# Varying a nanobody against an iron-sulfur cluster assembly protein

The target is an iron-sulfur cluster assembly protein from unclassified Candidatus Peregrinibacteria.

Target sequence: MSVYREDIIDLYKNPLNQREIQTPDIAHSGANVLCGDRVRIYLKLADNDDGKIVADASFNGEGCAISIAAASLLTEEIKGMKLEDVLGMNTESMLGILGLTLGPARIKCGVLCLETVQEGIRKVK

Starting nanobody, numbered sequentially along the chain: QVQLVESGGGLVQAGGSLRLSCAASGYSILILSLGWYRQAPGKERELVAGIRISNGATYYADSVKGRFTISRDNAKNTVYLQMNSLKPEDTAVYYCAAANIRTKEYDYWGQGTQVTVSS

Computed backbone of the complex, before any changes:
């Protein structure tokens, strides 16, 4: 059982970016079979001089507080990022965003959203 | 609740160095960035340097680029501003501030610390 933090619970109850994007450039779903967490990621892309960037990001999902907080923070973090840079993010990136140290079982909750974003990006590239 | 306390201000000669510290308590993942603002008498506050909490990315105002360095010590919940090659124009009250991830604005402020650079 994870230690309860008020900021994680706040994001669980009042998530950032929990919404659908109309006509997204990327929409992709992921699930964590171990705990039943589900997430659907929506991205809107734009072009700049250096390639494609994330113009908007959002999600819908169900699951534990860690997975929802992670999706909230990740969708906020990747706005304005180049797709190449989003693909370069890893587990350490997500743990830094969450401000947490997670055990092996909980790491999947924290990274589901990142894996889903990256899978969505790979499918359109 | 985020609380920010500055220290390290003082009187220094032009060309000198000074290091400001900001002790943060109530630190939260709902804080997007930490930064240093300054305000000289009769002037508006200006963002001098900032650091994004999630990844450590930094911002510097053109007027201090190459002279000031912002850094963070996660273990002590402390943000530093190393100020080198100080000029009389750097004289101001320096404020530690934190940006709220929900509003995208610097909503949390310290009390300020005076930096005075004499010629």
């Amino acid at each position: 059982m994870s230690v309860y933090r008020e900021d994680i619970i706040d994001l669980y109850k009042n998530p950032l970016n929990q919404r659908e994007i109309q006509t997204p450039d990327i929409a992709h779903s992921g699930a964590n079979v171990l705990c039943g967490d589900r997430v659907r990621i929506y991205l809107k892309l734009a072009d700049n001089d250096d390639g494609k960037i994330v113009a908007d990001a959002s999600f819908n999902g169900e699951g534990c507080a860690i997975s929802i907080a992670a999706a909230s923070l990740l969708t906020e973090e990747i706005k304005g990022m180049k797709l190449e840079d989003v693909l370069g993010m890893n587990t350490e990136s997500m743990l830094g965003i969450l401000g947490l140290t997670l055990g092996p079982a909980r790491i999947k909750c924290g990274v589901l959203c990142l894996e889903t974003v990256q899978e969505g990006i790979r499918k359109v590239k | 609740q985020v609380q920010l306390v500055e220290s390290g201000g003082g009187l220094v000669q032009a060309g000198g160095s000074l290091r400001l510290s900001c002790a943060a308590s109530g630190y939260s993942i709902l804080i997007l960035s930490l930064g240093w603002y300054r305000q000289a008498p009769g002037k508006e506050r200006e963002l001098v340097a900032g650091i994004r909490i999630s990844n450590g990315a930094t911002y510097y105002a053109d007027s201090v680029k190459g002279r000031f360095t912002i850094s963070r010590d996660n273990a002590k919940n402390t943000v530093y501003l190393q100020m080198n090659s100080l000029k009389p124009e750097d004289t101001a009250v320096y404020y530690c501030a934190a940006a709220n991830i929900r509003t995208k604005e610097y909503d949390y402020w310290g009390q300020g610390t005076q930096v005075t650079v004499s010629s």

All structures and binding outcomes here are computed predictions, not measurements.

## L30->V/R52->K/I101->E

The first candidate, L30->V/R52->K/I101->E, gives a large predicted loss against the starting design, our incumbent. Binder L30 lies against target D7, D10 and L11, R52 forms a salt bridge with target E77, and I101 touches target L16 and E76. The model cannot place the candidate reliably, but a glutamate beside E76 plausibly brings repulsion.

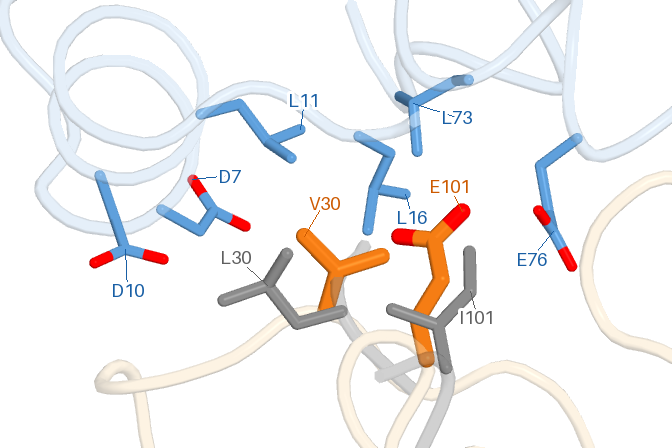
L30->V/I101->E on the incumbent's pose, with old side chains gray, new ones orange, and target residues including D10, L11, L16 and E76 blue. In every panel, a dashed line is a polar contact in that particular model; the text follows the consensus of the predictions, so the two can differ.

## S28->D/L30->M

S28->D/L30->M is predicted to weaken binding. Binder S28, in CDR1, hydrogen-bonds to target D7, so aspartate would put two negative charges together. Without a dependable pose, that remains an inference, and methionine may contribute.

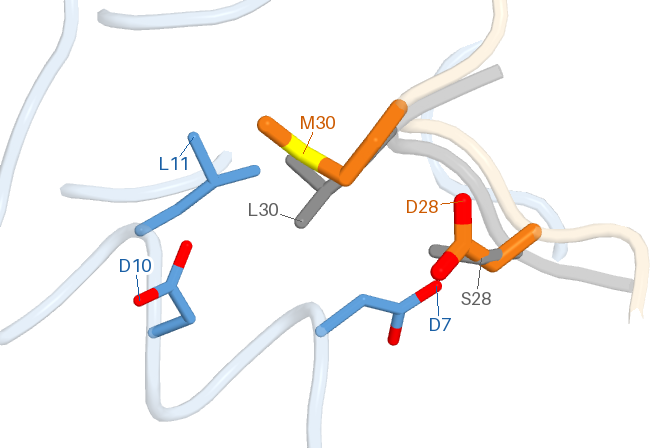
S28->D/L30->M beside target D7, D10 and L11.

## I29->D/L30->A/S54->I

I29->D/L30->A/S54->I is expected to reduce affinity. Binder I29 sits among target I8, L11, L73 and L98, a hydrophobic patch where a carboxylate should be costly. Alanine shortens its neighbour, and isoleucine cannot keep S54's hydrogen bond to target E77. The new contacts are uncertain.

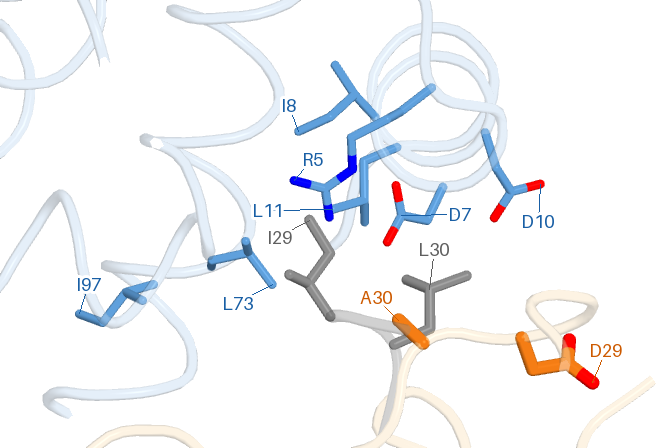
I29->D/L30->A on the incumbent's pose, near target D7, I8, L11 and L73.

## I29->V/L30->V/R52->Y

With I29->V/L30->V/R52->Y, the nanobody is far less likely to bind, by the model. No clear pose emerges. The valines may be too short for the surface around target L11, while tyrosine removes the charge that pairs CDR2 with target E77.

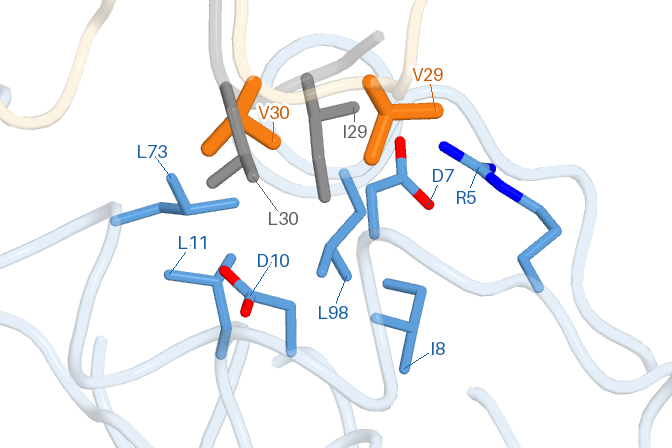
I29->V/L30->V on the incumbent's pose, facing target I8, D10, L11 and L98.

## I29->N/L30->V/N55->T

I29->N/L30->V/N55->T is predicted to diminish binding sharply. Asparagine would bring a polar amide into the target's hydrophobic patch, and threonine may lose binder N55's hydrogen bond to target E77. The modelled placement is too doubtful to confirm either.

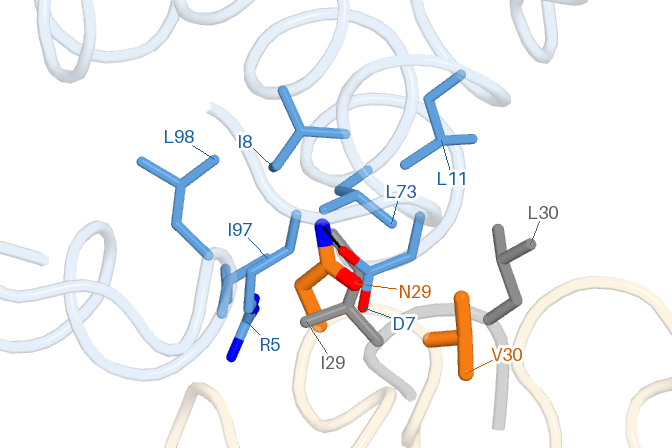
I29->N/L30->V with target D7, I8, L11, L73 and L98.

## I29->N/S54->H/K104->Y

For I29->N/S54->H/K104->Y, the predicted loss is large. Besides making binder position 29 polar and changing a partner of target E77, it removes the salt bridge from K104, in CDR3, to target E76. The candidate has no reliable pose, and the starting design remains the incumbent.

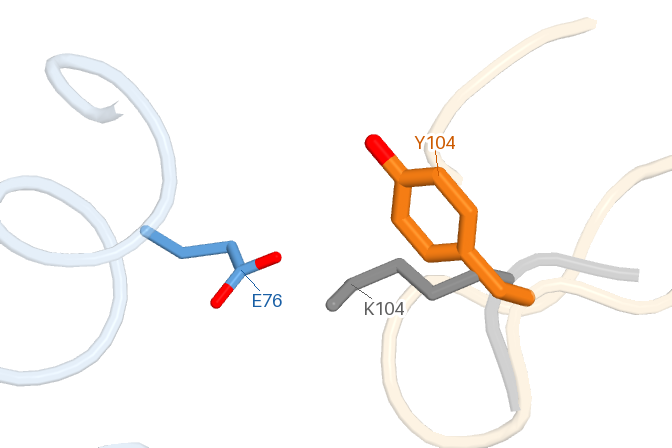
K104->Y on the incumbent's pose, beside target E76.

## S28->I/S54->L

S28->I/S54->L brings a predicted gain and becomes the incumbent. Where binder S54 offers a hydrogen bond to target E77, L54 nestles against target L73, L74, E77, M89, S93, M94 and I97, a largely nonpolar surface suited to leucine. Binder I28 rests against target R5 and makes a backbone hydrogen bond to D7.

Elsewhere, binder Y27, I53 and N55 pick up target D10, I97 and M81 respectively, while I29 loses target L73 and L30 loses target D7 and D10. Burial of L54 is an attractive explanation, but neither replacement is tested alone.

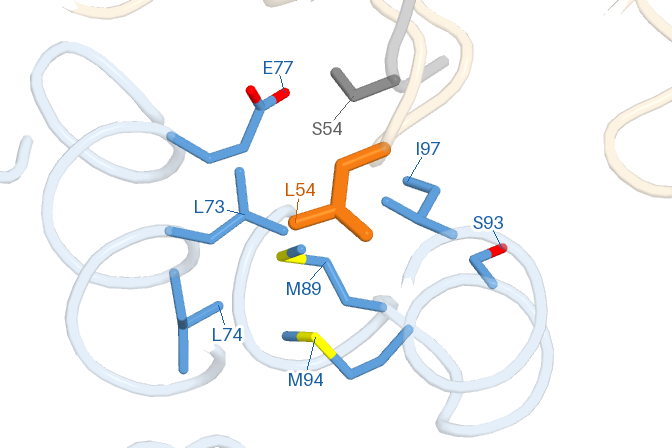
S54->L among target L73, L74, E77, M89, S93, M94 and I97.

## I101->L

I101->L is predicted to strengthen binding and is carried forward. In this CDR3 position, both isomers touch target L16, L73 and E76, so their own contacts do not explain the difference. Binder R102 does recover contact with target N14 and L16, suggesting that leucine's branching lets the loop settle better.

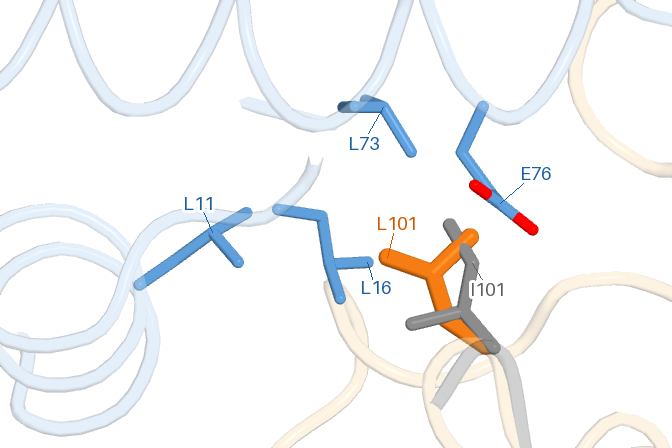
I101->L with target L11, L16, L73 and E76.

## L54->R/R102->E

L54->R/R102->E is expected to reduce affinity greatly. Binder R102 forms a salt bridge with target D10 and hydrogen-bonds to the N14 backbone, and glutamate would turn that attraction into repulsion. Arginine also brings charge to L54's mostly nonpolar site. The pose is uncertain, and this candidate cannot separate the two effects.

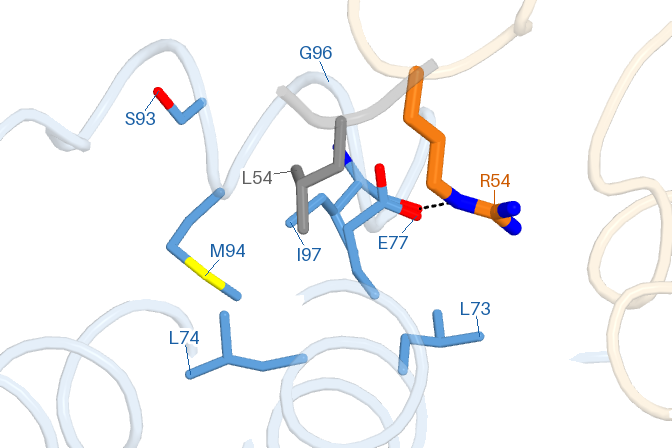
L54->R near target L73, L74, E77, M94 and I97.

## L32->F/L54->D/L101->F

L32->F/L54->D/L101->F makes binding much less likely, by the model. Binder L32 and L54 both touch target E77, which would probably repel an aspartate at 54. The phenylalanines may crowd their sites, though there is no trustworthy pose to check.

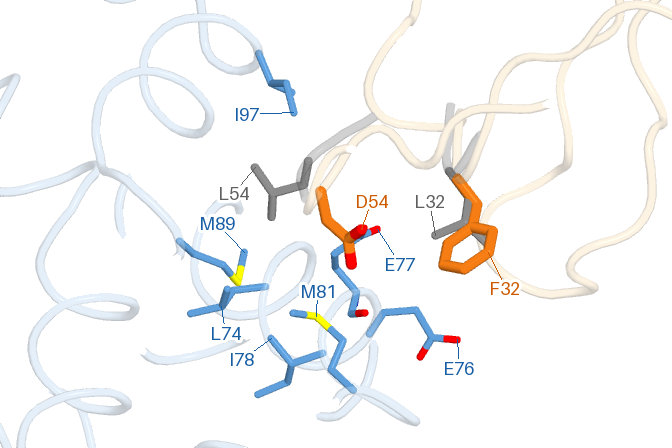
L32->F/L54->D on the incumbent's pose, with target L74, E76, E77, M81 and I97.

## I29->M/L32->W/L54->R

I29->M/L32->W/L54->R is expected to enhance affinity and becomes the incumbent. Binder M29 keeps isoleucine's backbone hydrogen bond to target D7 and its contacts with D7, I8 and L11, while its longer, flexible chain also reaches target L73, L98 and L100. Binder position 32 shifts from target E77 to E76.

Binder R54 gives up much of leucine's site, but lies along target L73, E77 and I97 and hydrogen-bonds to the I97 backbone. Binder L30 gains contact with target D10 and L11, whereas CDR2 loses a hydrogen bond from R52 to the E77 backbone and contacts from I53 and N55. No single replacement can take the credit, but tolerance of R54 here points to R102->E as the likelier cause of the earlier predicted loss.

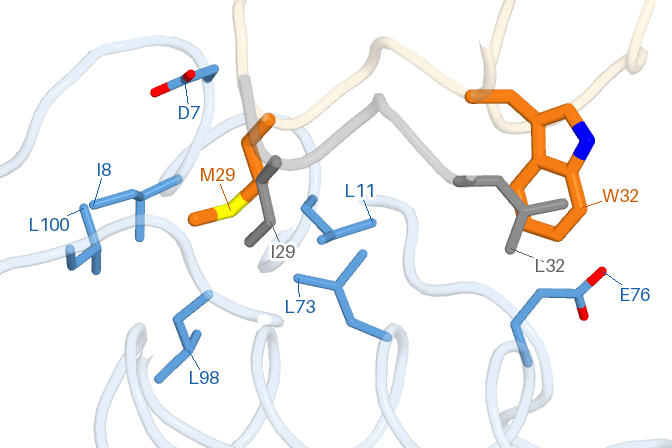
I29->M/L32->W with target D7, I8, L11, L73, E76, L98 and L100.

## R54->W/L101->H

R54->W/L101->H produces a large predicted loss. Tryptophan may be too rigid to follow arginine's path to the backbone of target I97, and histidine puts a polar ring where leucine meets target L16 and L73. The model leaves the new arrangement unresolved.

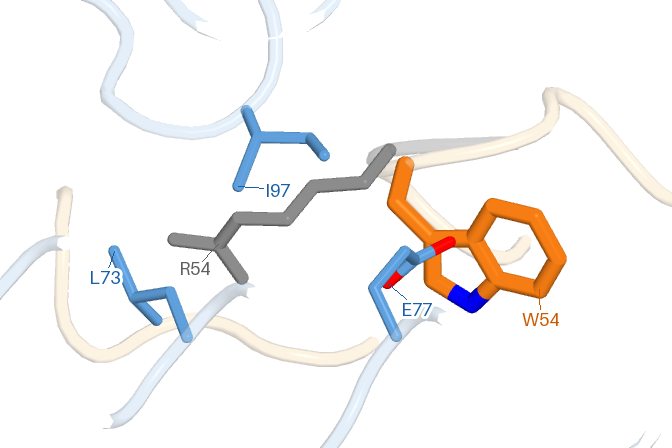
R54->W on the incumbent's pose, beside target L73, E77 and I97.

## W32->S/R52->Y/L101->F

W32->S/R52->Y/L101->F is predicted to weaken binding severely. Serine removes the ring resting on target E76, tyrosine forfeits the salt bridge to target E77, and phenylalanine may overfill the space by target L16. With no settled pose, all three remain suspects.

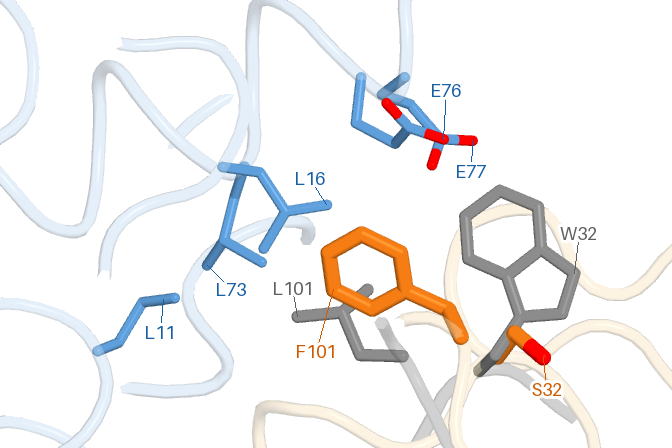
W32->S/L101->F on the incumbent's pose, with target L16, L73, E76 and E77.

## Y27->K/L30->M/K104->G

After Y27->K/L30->M/K104->G, expected affinity is greatly reduced. Binder Y27 hydrogen-bonds to target E6 and lies across E6, D7 and D10, a fit that lysine may not reproduce despite its complementary charge. Methionine alters the side chain facing target L11, and glycine deletes the salt bridge to target E76. Where the candidate sits is unclear.

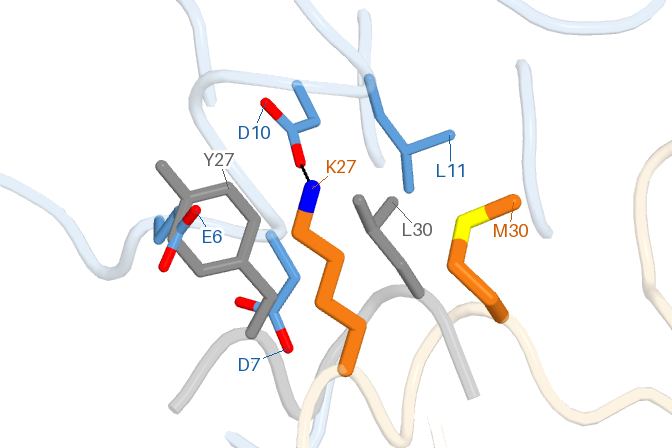
Y27->K/L30->M along target E6, D7, D10 and L11.

## I28->R/L101->M

I28->R/L101->M is predicted to diminish binding substantially. Binder I28 makes a backbone hydrogen bond to target D7, whereas R28 brings positive charge close to target R5. Binder M101 retains leucine's contacts with target L16 and L73, but M29 loses target L100. Repulsion is a plausible cause, though it is not isolated.

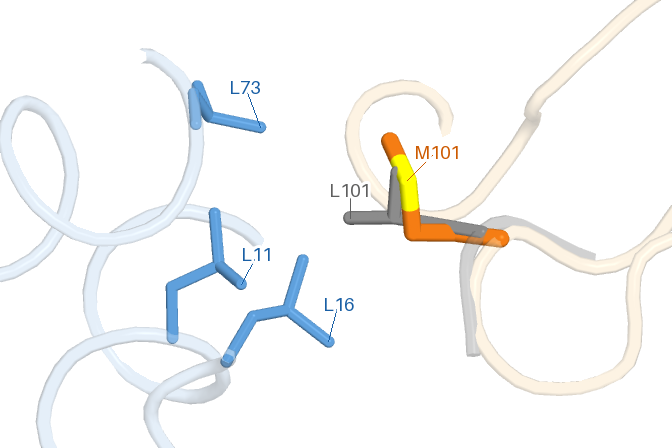
L101->M with target L11, L16 and L73.

## L30->K

L30->K alone gives a large predicted loss. Leucine sits against target D10 and L11, but lysine only grazes target D7, and binder Y27 loses contact with D10. Nonpolar fit seems to matter more here than matching the helix's negative charge.

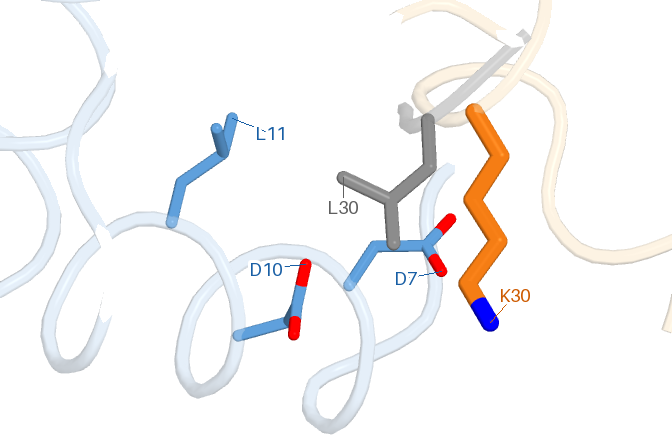
L30->K beside target D7, D10 and L11.

## S28->I/I29->M/L32->W/S54->R/I101->L

The best design carries these five replacements and shows a large predicted gain over the start, with a confidently modelled interface.

Final sequence: QVQLVESGGGLVQAGGSLRLSCAASGYIMLIWSLGWYRQAPGKERELVAGIRIRNGATYYADSVKGRFTISRDNAKNTVYLQMNSLKPEDTAVYYCAAANLRTKEYDYWGQGTQVTVSS

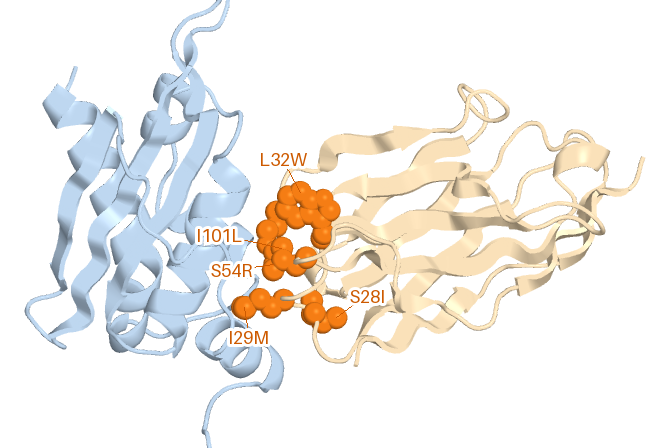
The final complex, with the target pale blue, the binder pale orange and side chains that differ from the start as orange spheres.

The predictions favor a binder that covers this target's hydrophobic surface while pairing with the surrounding acids. That means methionine at binder position 29, reaching from target I8 and L11 to L98 and L100, and leucines at 30 and 101, the two preferences supported by single replacements. Binder position 54 accepts leucine or arginine, both able to lay aliphatic carbon against target I97, while the rings of Y27 and W32 cover target E6 and E76 respectively.

The favored designs all keep binder R52, R102 and K104, the salt-bridge partners of target E77, D10 and E76. The evidence on what to avoid comes mostly from combined replacements, but it argues against removing those charges, putting short or polar side chains at binder 29 or 30, placing either charge at 28, or introducing acids or aromatic rings at 54 or 101.